Side-chain edits in a nanobody against a Vibrio 3'-5' exonuclease

The starting design is a 120-residue nanobody (VHH), modeled against loops and neighboring helical residues of its target, a 3'-5' exonuclease from Vibrio.

Target sequence: MPENEQTMLIVDFEATCDEGERSIPRHKMEIIEIGAVKVRLSDFQCIDEYQSLIKPVRTPILTEFCTELTGITQRDVDSASSFYEVITDFFNWCWQSSTTVAWGSWAMYDYYQLEQDCEHFFVDNELLCIEHLNLKNLYGDATHGRRRGLKNAIIEQNLSFEGRNHRGLDDAKNAYRVINHIPRFRDIVKNSIRENN

Starting nanobody: EVQLVESGGGLVQAGGSLRLSCAASGFTGTIVHEDWYRQAPGKQRVVVASIYANGETLYSNSVKGRFTISRDNAKNTVYLQMNSLKPEDTAVYYCAALELGPDLTYYDYWGQGTQVTVSS

Modelled complex:
Amino acid sequence: MPENEQTMLIVDFEATCDEGERSIPRHKMEIIEIGAVKVRLSDFQCIDEYQSLIKPVRTPILTEFCTELTGITQRDVDSASSFYEVITDFFNWCWQSSTTVAWGSWAMYDYYQLEQDCEHFFVDNELLCIEHLNLKNLYGDATHGRRRGLKNAIIEQNLSFEGRNHRGLDDAKNAYRVINHIPRFRDIVKNSIRENN
Amino acid sequence: EVQLVESGGGLVQAGGSLRLSCAASGFTGTIVHEDWYRQAPGKQRVVVASIYANGETLYSNSVKGRFTISRDNAKNTVYLQMNSLKPEDTAVYYCAALELGPDLTYYDYWGQGTQVTVSS
């Protein structure tokens, strides 16, 4: 395999949700959007992007809270493809054209959400074969500071949030922008992958 | 109040068949999906089959091709047809449903379970 084409993914999921998990506790949340960027590790350049909506079937009617938070409407999800179709396509995208050696998300939520949906829909979680990085924790390490939510991390770095917060691809791209903005953050990410590979 | 009552469990020889029923009553909203779970002795409860409001069905790999979930709307009853039973299918089987109530809140309901024992 070409070793100079190693990549990592930065991934964000949006899911069905309710304020304070009232009518939709965590175990009933269901992915409705995948956003991801593929980053070449040699130069830390974004080389591909992925975005798709998913039609929810376990909690199919979005709460008002979910739509207000994400901007994803009932009409958007009603016209989307199934979890099986989208996740199969997403996994194929994860592996194409590169050697993907890790994935990261802003905190652990996305790791557990993917595991849960794969269990509910009887799909093998293909990302289990590579390391997951908690980018929120690594941000704290990189800045000698506290862990921050993604929006606050953008503000701390004197960046402007591009696009809409709580949308998968926009959140993934903004996480990438924070990492790429801070040379120490890039070094910590690369060292974390080498240390565990 | 929604009640789910399972029936149809029992003792069967390996290779045999059983049909489980889950009779539902008392709902005021829309049932958005119904599931069959099973819990083998000393193990966690796991989902084996699901049926959604749009009629689509899903099965775990361990039962796919042998089990069939179906719904009779006239009887408010969900079935699990279990064919080619194996000793590994021995478990308590639970029916579960998710209701979207008139208040647009989701409510979980569970049955009491029915025992299935498959002898070798």

Residues are numbered sequentially along each chain, not by an antibody scheme. All structures here, and all judgments of stronger, weaker or unchanged binding, are computed rather than measured.

The binder's CDRs gather around the target loop running from V57 to I61. In CDR1, V32 rests against target P60, H33 lies along target R58 and hydrogen-bonds to its backbone, and D35 forms a salt bridge with that arginine. In CDR2, Y52 meets target V57 and R58, while L58 covers target F121 and F122. Framework residues V47 and S60 also touch F122. In CDR3, Y106 lies against target I24, T59 and P60 and hydrogen-bonds to the backbone of I61. Binder L100 and T105 contact target I61 and S23 respectively, and binder L98 and D108 meet target K28, the aspartate through a salt bridge. This design is the first running best.

Round 1. The edit modeled is L to F at position 58, in CDR2, and it appears to impair binding greatly. The leucine lies against target F121 and F122, whereas the phenylalanine variant cannot be placed reliably on the target. Aromatic neighbors do not guarantee room for another ring, and a larger, flatter side chain may simply fit poorly here. The starting design remains the running best.

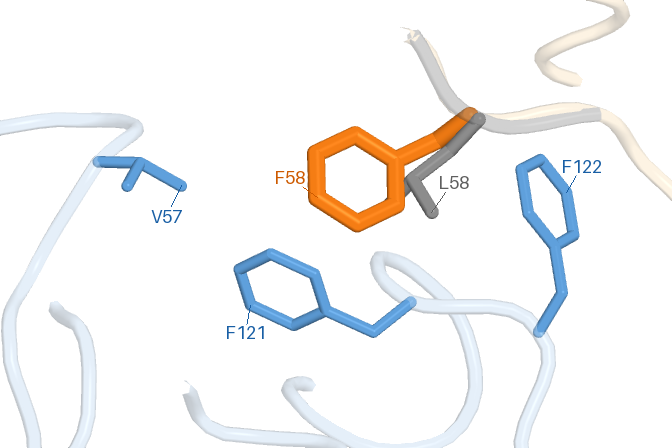
L to F at position 58, laid onto the earlier pose, with the old side chain gray, the new one orange and target V57, F121 and F122 blue. Throughout, dashed lines are the polar contacts of just the one model drawn; the text goes by what most predictions agree on, which may be fewer bonds.

Round 2. The mutant with D to E at position 108, in CDR3, is classed by prediction as strongly affinity-enhancing. The aspartate touches target K28 and pairs with its charge. The glutamate still touches K28, without the salt bridge in this model, and hydrogen-bonds to target H27. Elsewhere, binder V47 gains contact with target E119 and H120. The extra methylene probably gives the carboxylate a more comfortable reach to the helix. This variant becomes the running best.

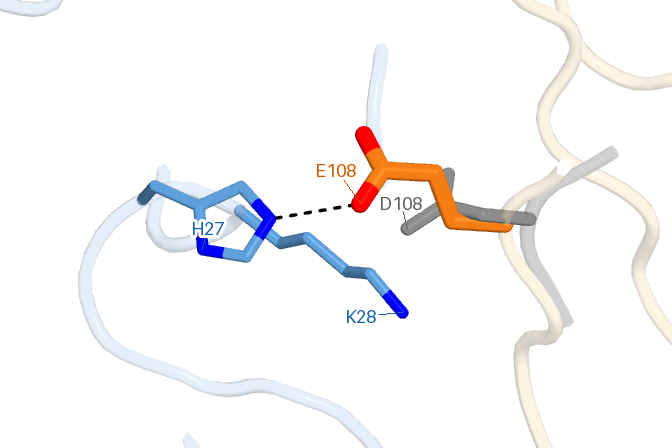
D to E at position 108, with target H27 and K28.

Round 3. Changing E to T at position 108 leaves the binder's predicted hold far looser than that of the running best. Glutamate engages target H27 and K28, but with threonine no dependable binding arrangement emerges. Short, branched and uncharged, threonine presumably lacks both the reach and the attraction to lysine. E108 stays.

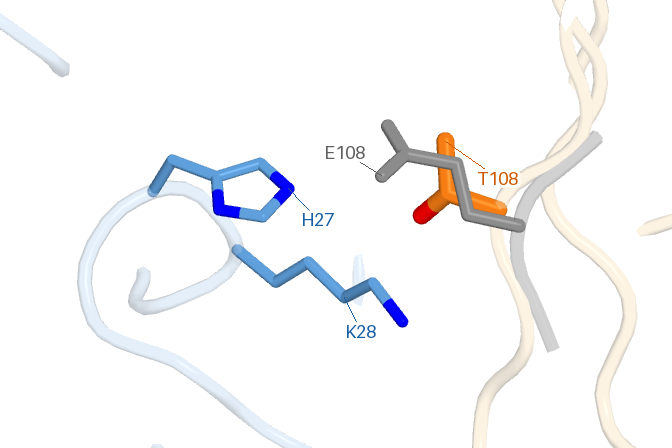
E to T at position 108, overlaid on the earlier pose beside target H27 and K28.

Round 4. With I to V at position 31 in place, in CDR1, the binder is predicted to bind better. Neither residue makes lasting contact with the target, and the hydrogen bond from binder H33 to the backbone of target R58 is lost, so the contacts do not explain the gain. An indirect effect on the shape of CDR1 is possible. V31 joins E108 in the running best.

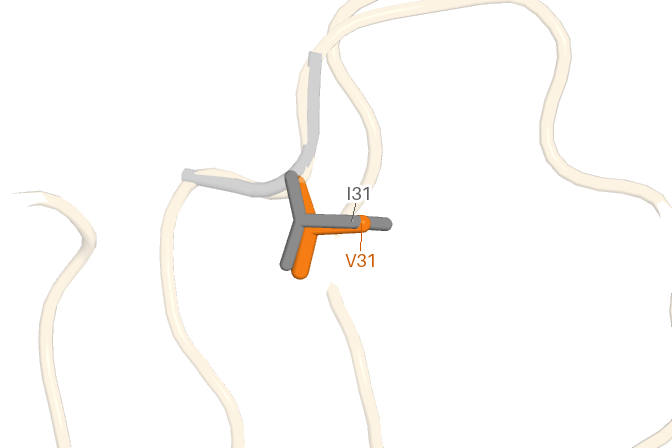
I to V at position 31, with no target residue close enough to draw.

Round 5. The predicted affinity for E to D at position 108 is severely compromised. In the current running best, glutamate hydrogen-bonds to target H27 and also forms a salt bridge with target K28. Aspartate keeps the hydrogen bond and still touches K28, but loses the salt bridge. Together with round 2, this suggests that the shorter acid must favor one partner, while the longer can satisfy both. The running best keeps E108.

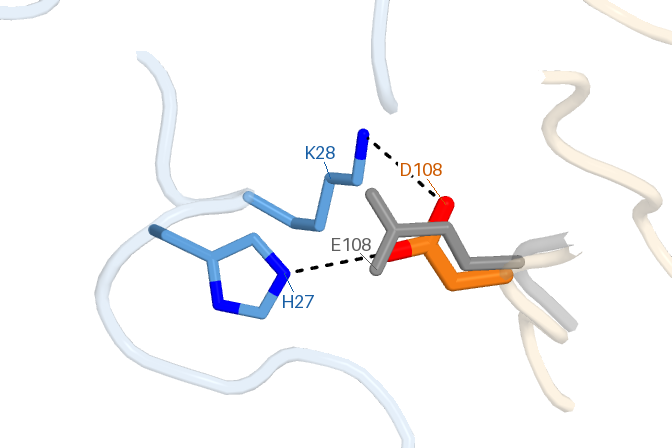
E to D at position 108, beside target H27 and K28.

Round 6. Here the model carries Y to Q at position 106, in CDR3, and binding appears much impaired. Glutamine retains tyrosine's contact with target T59 and its hydrogen bond to the I61 backbone, but gives up I24 and P60, adding contact with I61 and a backbone hydrogen bond with K28. Binder H33 and Y37 gain hydrogen bonds to target R58, while binder L98 leaves K28. The new polar links apparently cannot replace a broad ring against nonpolar side chains. Y106 stays.

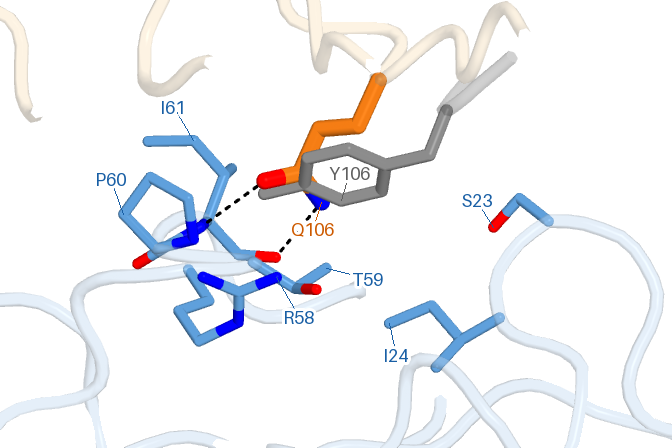
Y to Q at position 106, among target S23, I24, R58, T59, P60 and I61.

Round 7. The mutant with Y to F at position 106 is computed to be strongly affinity-reducing. Phenylalanine preserves the ring that meets target I24, T59 and P60, yet the variant has no trustworthy placement. Only the hydroxyl is removed, which points to the hydrogen bond with the target I61 backbone as an important part of tyrosine's role. The edit is dropped.

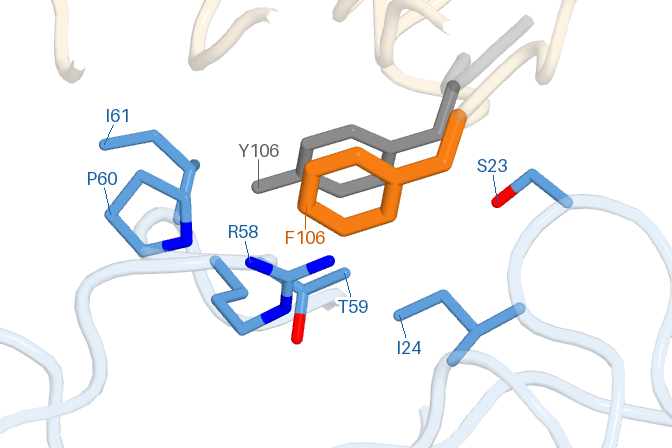
Y to F at position 106, set on the earlier pose near target I24, T59, P60 and I61.

Round 8. Changing Y to D at position 52, in CDR2, makes the modeled hold on the target far looser. In the running best, the tyrosine lies against target V57 and R58 and hydrogen-bonds to the arginine. The aspartate variant cannot be positioned with confidence. An acid near arginine can look attractive, but this one probably sacrifices too much reach and packing surface. Y52 is retained.

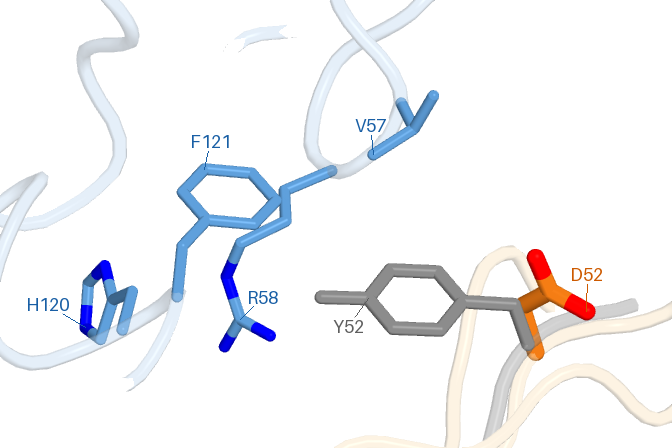
Y to D at position 52, laid onto the earlier pose with target V57, R58, H120 and F121.

Round 9. With D to A at position 35 in place, in CDR1, the binder is expected to bind far worse. Alanine cannot form the salt bridge that aspartate makes with target R58, and no reliable complex is predicted. This charge pair likely helps anchor the arginine among the binder side chains around it. D35 stays.

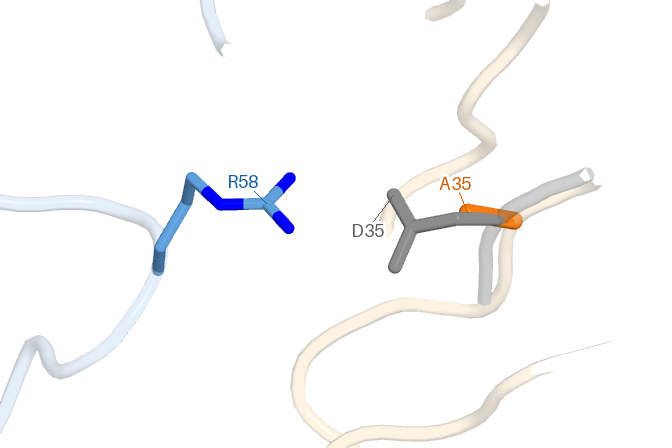
D to A at position 35, overlaid on the earlier pose beside target R58.

Round 10. Predicted affinity for V to I at position 32, in CDR1, is essentially unaltered. Both side chains rest against target R58 and P60. The added carbon finds no new partner, so either branched aliphatic residue seems adequate. The running best keeps V32.

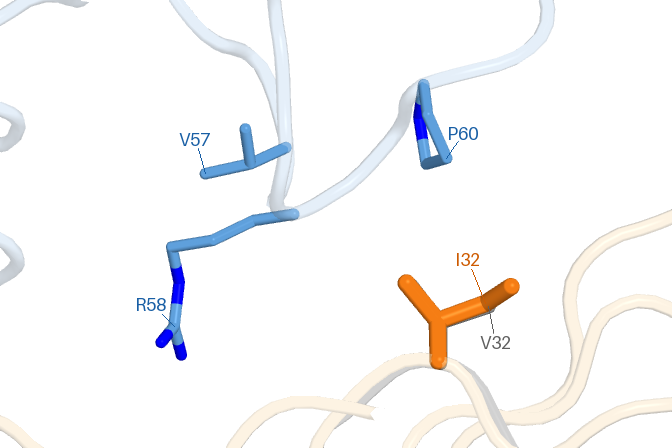
V to I at position 32, with target V57, R58 and P60.

Round 11. The edit modeled is Y to W at position 52, and it appears to weaken binding greatly. Tryptophan still touches target V57 and adds a hydrogen bond to its backbone, but loses tyrosine's packing and hydrogen bond with target R58. Binder H33 and S50 pick up hydrogen bonds to R58, H33 through the target backbone. Taken with round 8, this suggests that the site needs tyrosine's particular fit against the arginine, which a bigger ring does not reproduce. Y52 stays.

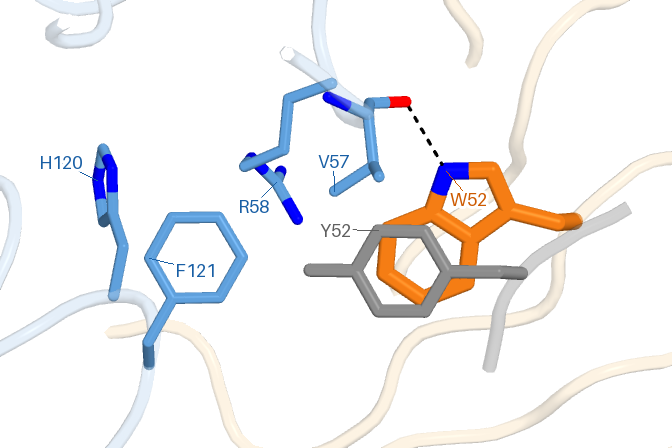
Y to W at position 52, near target V57, R58, H120 and F121.

Round 12. The mutant with Y to I at position 106 is predicted to be strongly affinity-reducing. Tyrosine spans target I24 and the T59 to I61 stretch, while the isoleucine variant finds no convincing position. Isoleucine has neither a flat ring nor a side-chain hydrogen-bonding group, so hydrophobicity alone seems insufficient. The running best is unchanged.

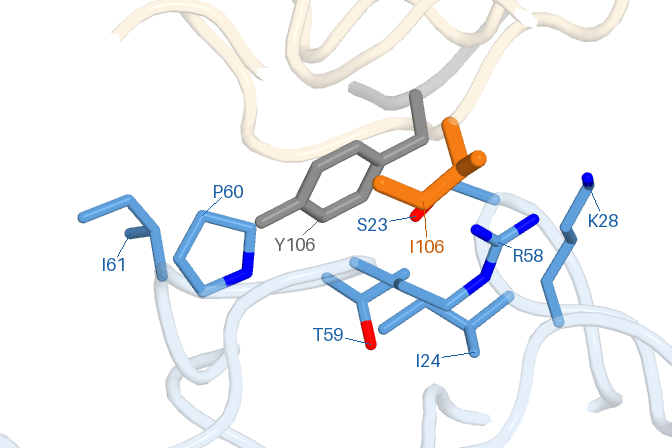
Y to I at position 106, set on the earlier pose near target I24, K28, T59, P60 and I61.

Round 13. Changing T to I at position 105, in CDR3, leaves the predicted hold about as it was. Either residue touches target S23. Both branch close to the backbone, and the result suggests that this contact does not depend on threonine's hydroxyl or profit from more nonpolar surface. T105 is kept.

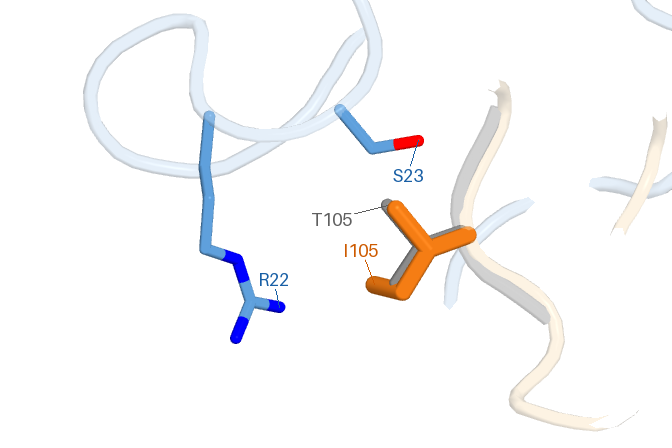
T to I at position 105, beside target R22 and S23.

Round 14. With N to G at position 54 in place, in CDR2, the binder is expected to bind about the same. Neither asparagine nor glycine holds a persistent contact with the target, which plausibly explains why the whole side chain can go at little cost. The running best keeps N54.

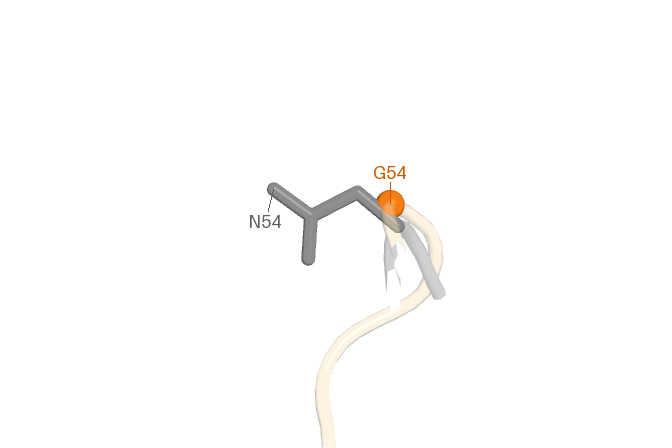
N to G at position 54, with no target residue near enough to show.

Round 15. Computed affinity for Y to T at position 59, in CDR2, is roughly unaltered. Tyrosine only grazes target F122, and so does threonine. A ring this peripheral probably contributes little to the interface. Y59 stays.

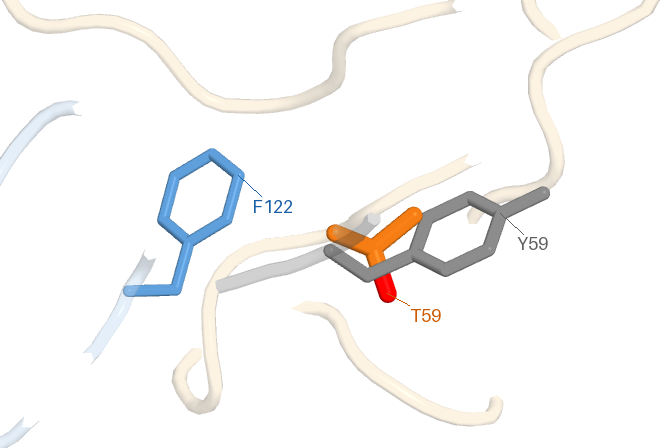
Y to T at position 59, with target F122.

Round 16. Here the model carries H to Y at position 33, in CDR1, and binding appears enhanced. In the running best, histidine simply lies against target R58. Tyrosine keeps that contact and hydrogen-bonds to both target K28 and R58. Its longer, hydroxyl-tipped side chain seems to link the basic residues that binder E108 and D35 already engage. Y33 is carried into the running best.

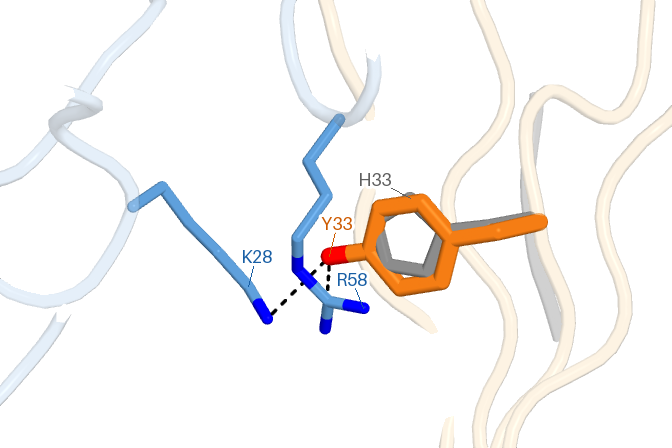
H to Y at position 33, with target K28 and R58.

Round 17. The mutant with Y to Q at position 33 is classed by prediction as strongly affinity-reducing. In place of tyrosine's defined contacts with target K28 and R58, there is no dependable model of the complex. Glutamine can form hydrogen bonds, but it lacks the ring that both histidine and tyrosine lay against R58, and its flexibility may add a further cost. Y33 stays.

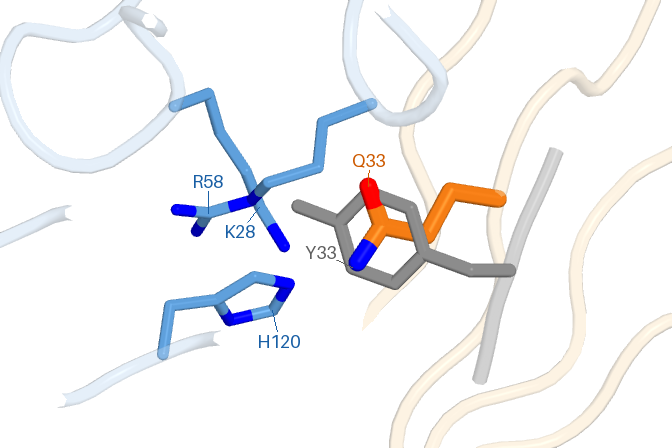
Y to Q at position 33, laid onto the earlier pose with target K28, R58 and H120.

Round 18. Changing Y to I at position 59 leaves the modeled hold much as it was. Isoleucine, like tyrosine, makes only glancing contact with target F122. Aromatic, small polar and aliphatic side chains all fare alike here, as would be expected at the rim of an interface. The running best keeps Y59.

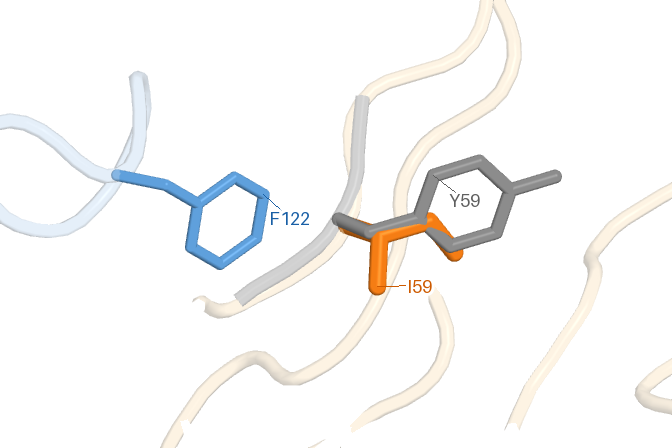
Y to I at position 59, beside target F122.

The best design in the series combines I to V at position 31, H to Y at position 33 and D to E at position 108. It is predicted to bind far better than the starting design, and its interface is modeled with confidence.

Final nanobody: EVQLVESGGGLVQAGGSLRLSCAASGFTGTVVYEDWYRQAPGKQRVVVASIYANGETLYSNSVKGRFTISRDNAKNTVYLQMNSLKPEDTAVYYCAALELGPDLTYYEYWGQGTQVTVSS

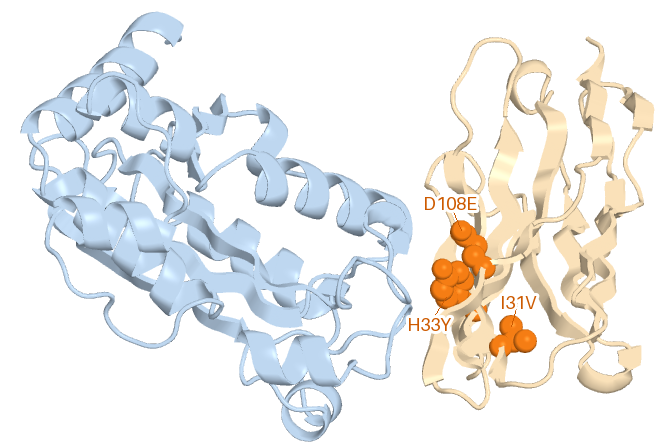
The whole final complex, with the target pale blue, the binder pale orange and the changed side chains V31, Y33 and E108 as orange spheres.

The predictions favor a binder that meets the target's basic residues with well-placed acids and tyrosines. Target R58 is best served by an aspartate at binder position 35 and tyrosines at 33 and 52, which supply both packing and hydrogen bonds. Target H27 and K28 favor glutamate at binder position 108, where length appears to matter even when charge is conserved. Binder position 106 calls for tyrosine, apparently for its ring against target I24, T59 and P60 together with its hydrogen bond to the I61 backbone. Against target F121 and F122, leucine at binder position 58 is preferred to phenylalanine.

Elsewhere on the binder, valine is favored over isoleucine at 31 for reasons the contacts leave open, and positions 32, 54, 59 and 105 tolerate the substitutions tried without clear benefit. The predictions argue against removing the acid at 35, shortening the side chain at 108, moving to a bulkier ring at 52 or 58, and trading the tyrosines at 33, 52 or 106 for side chains that offer only part of their chemistry.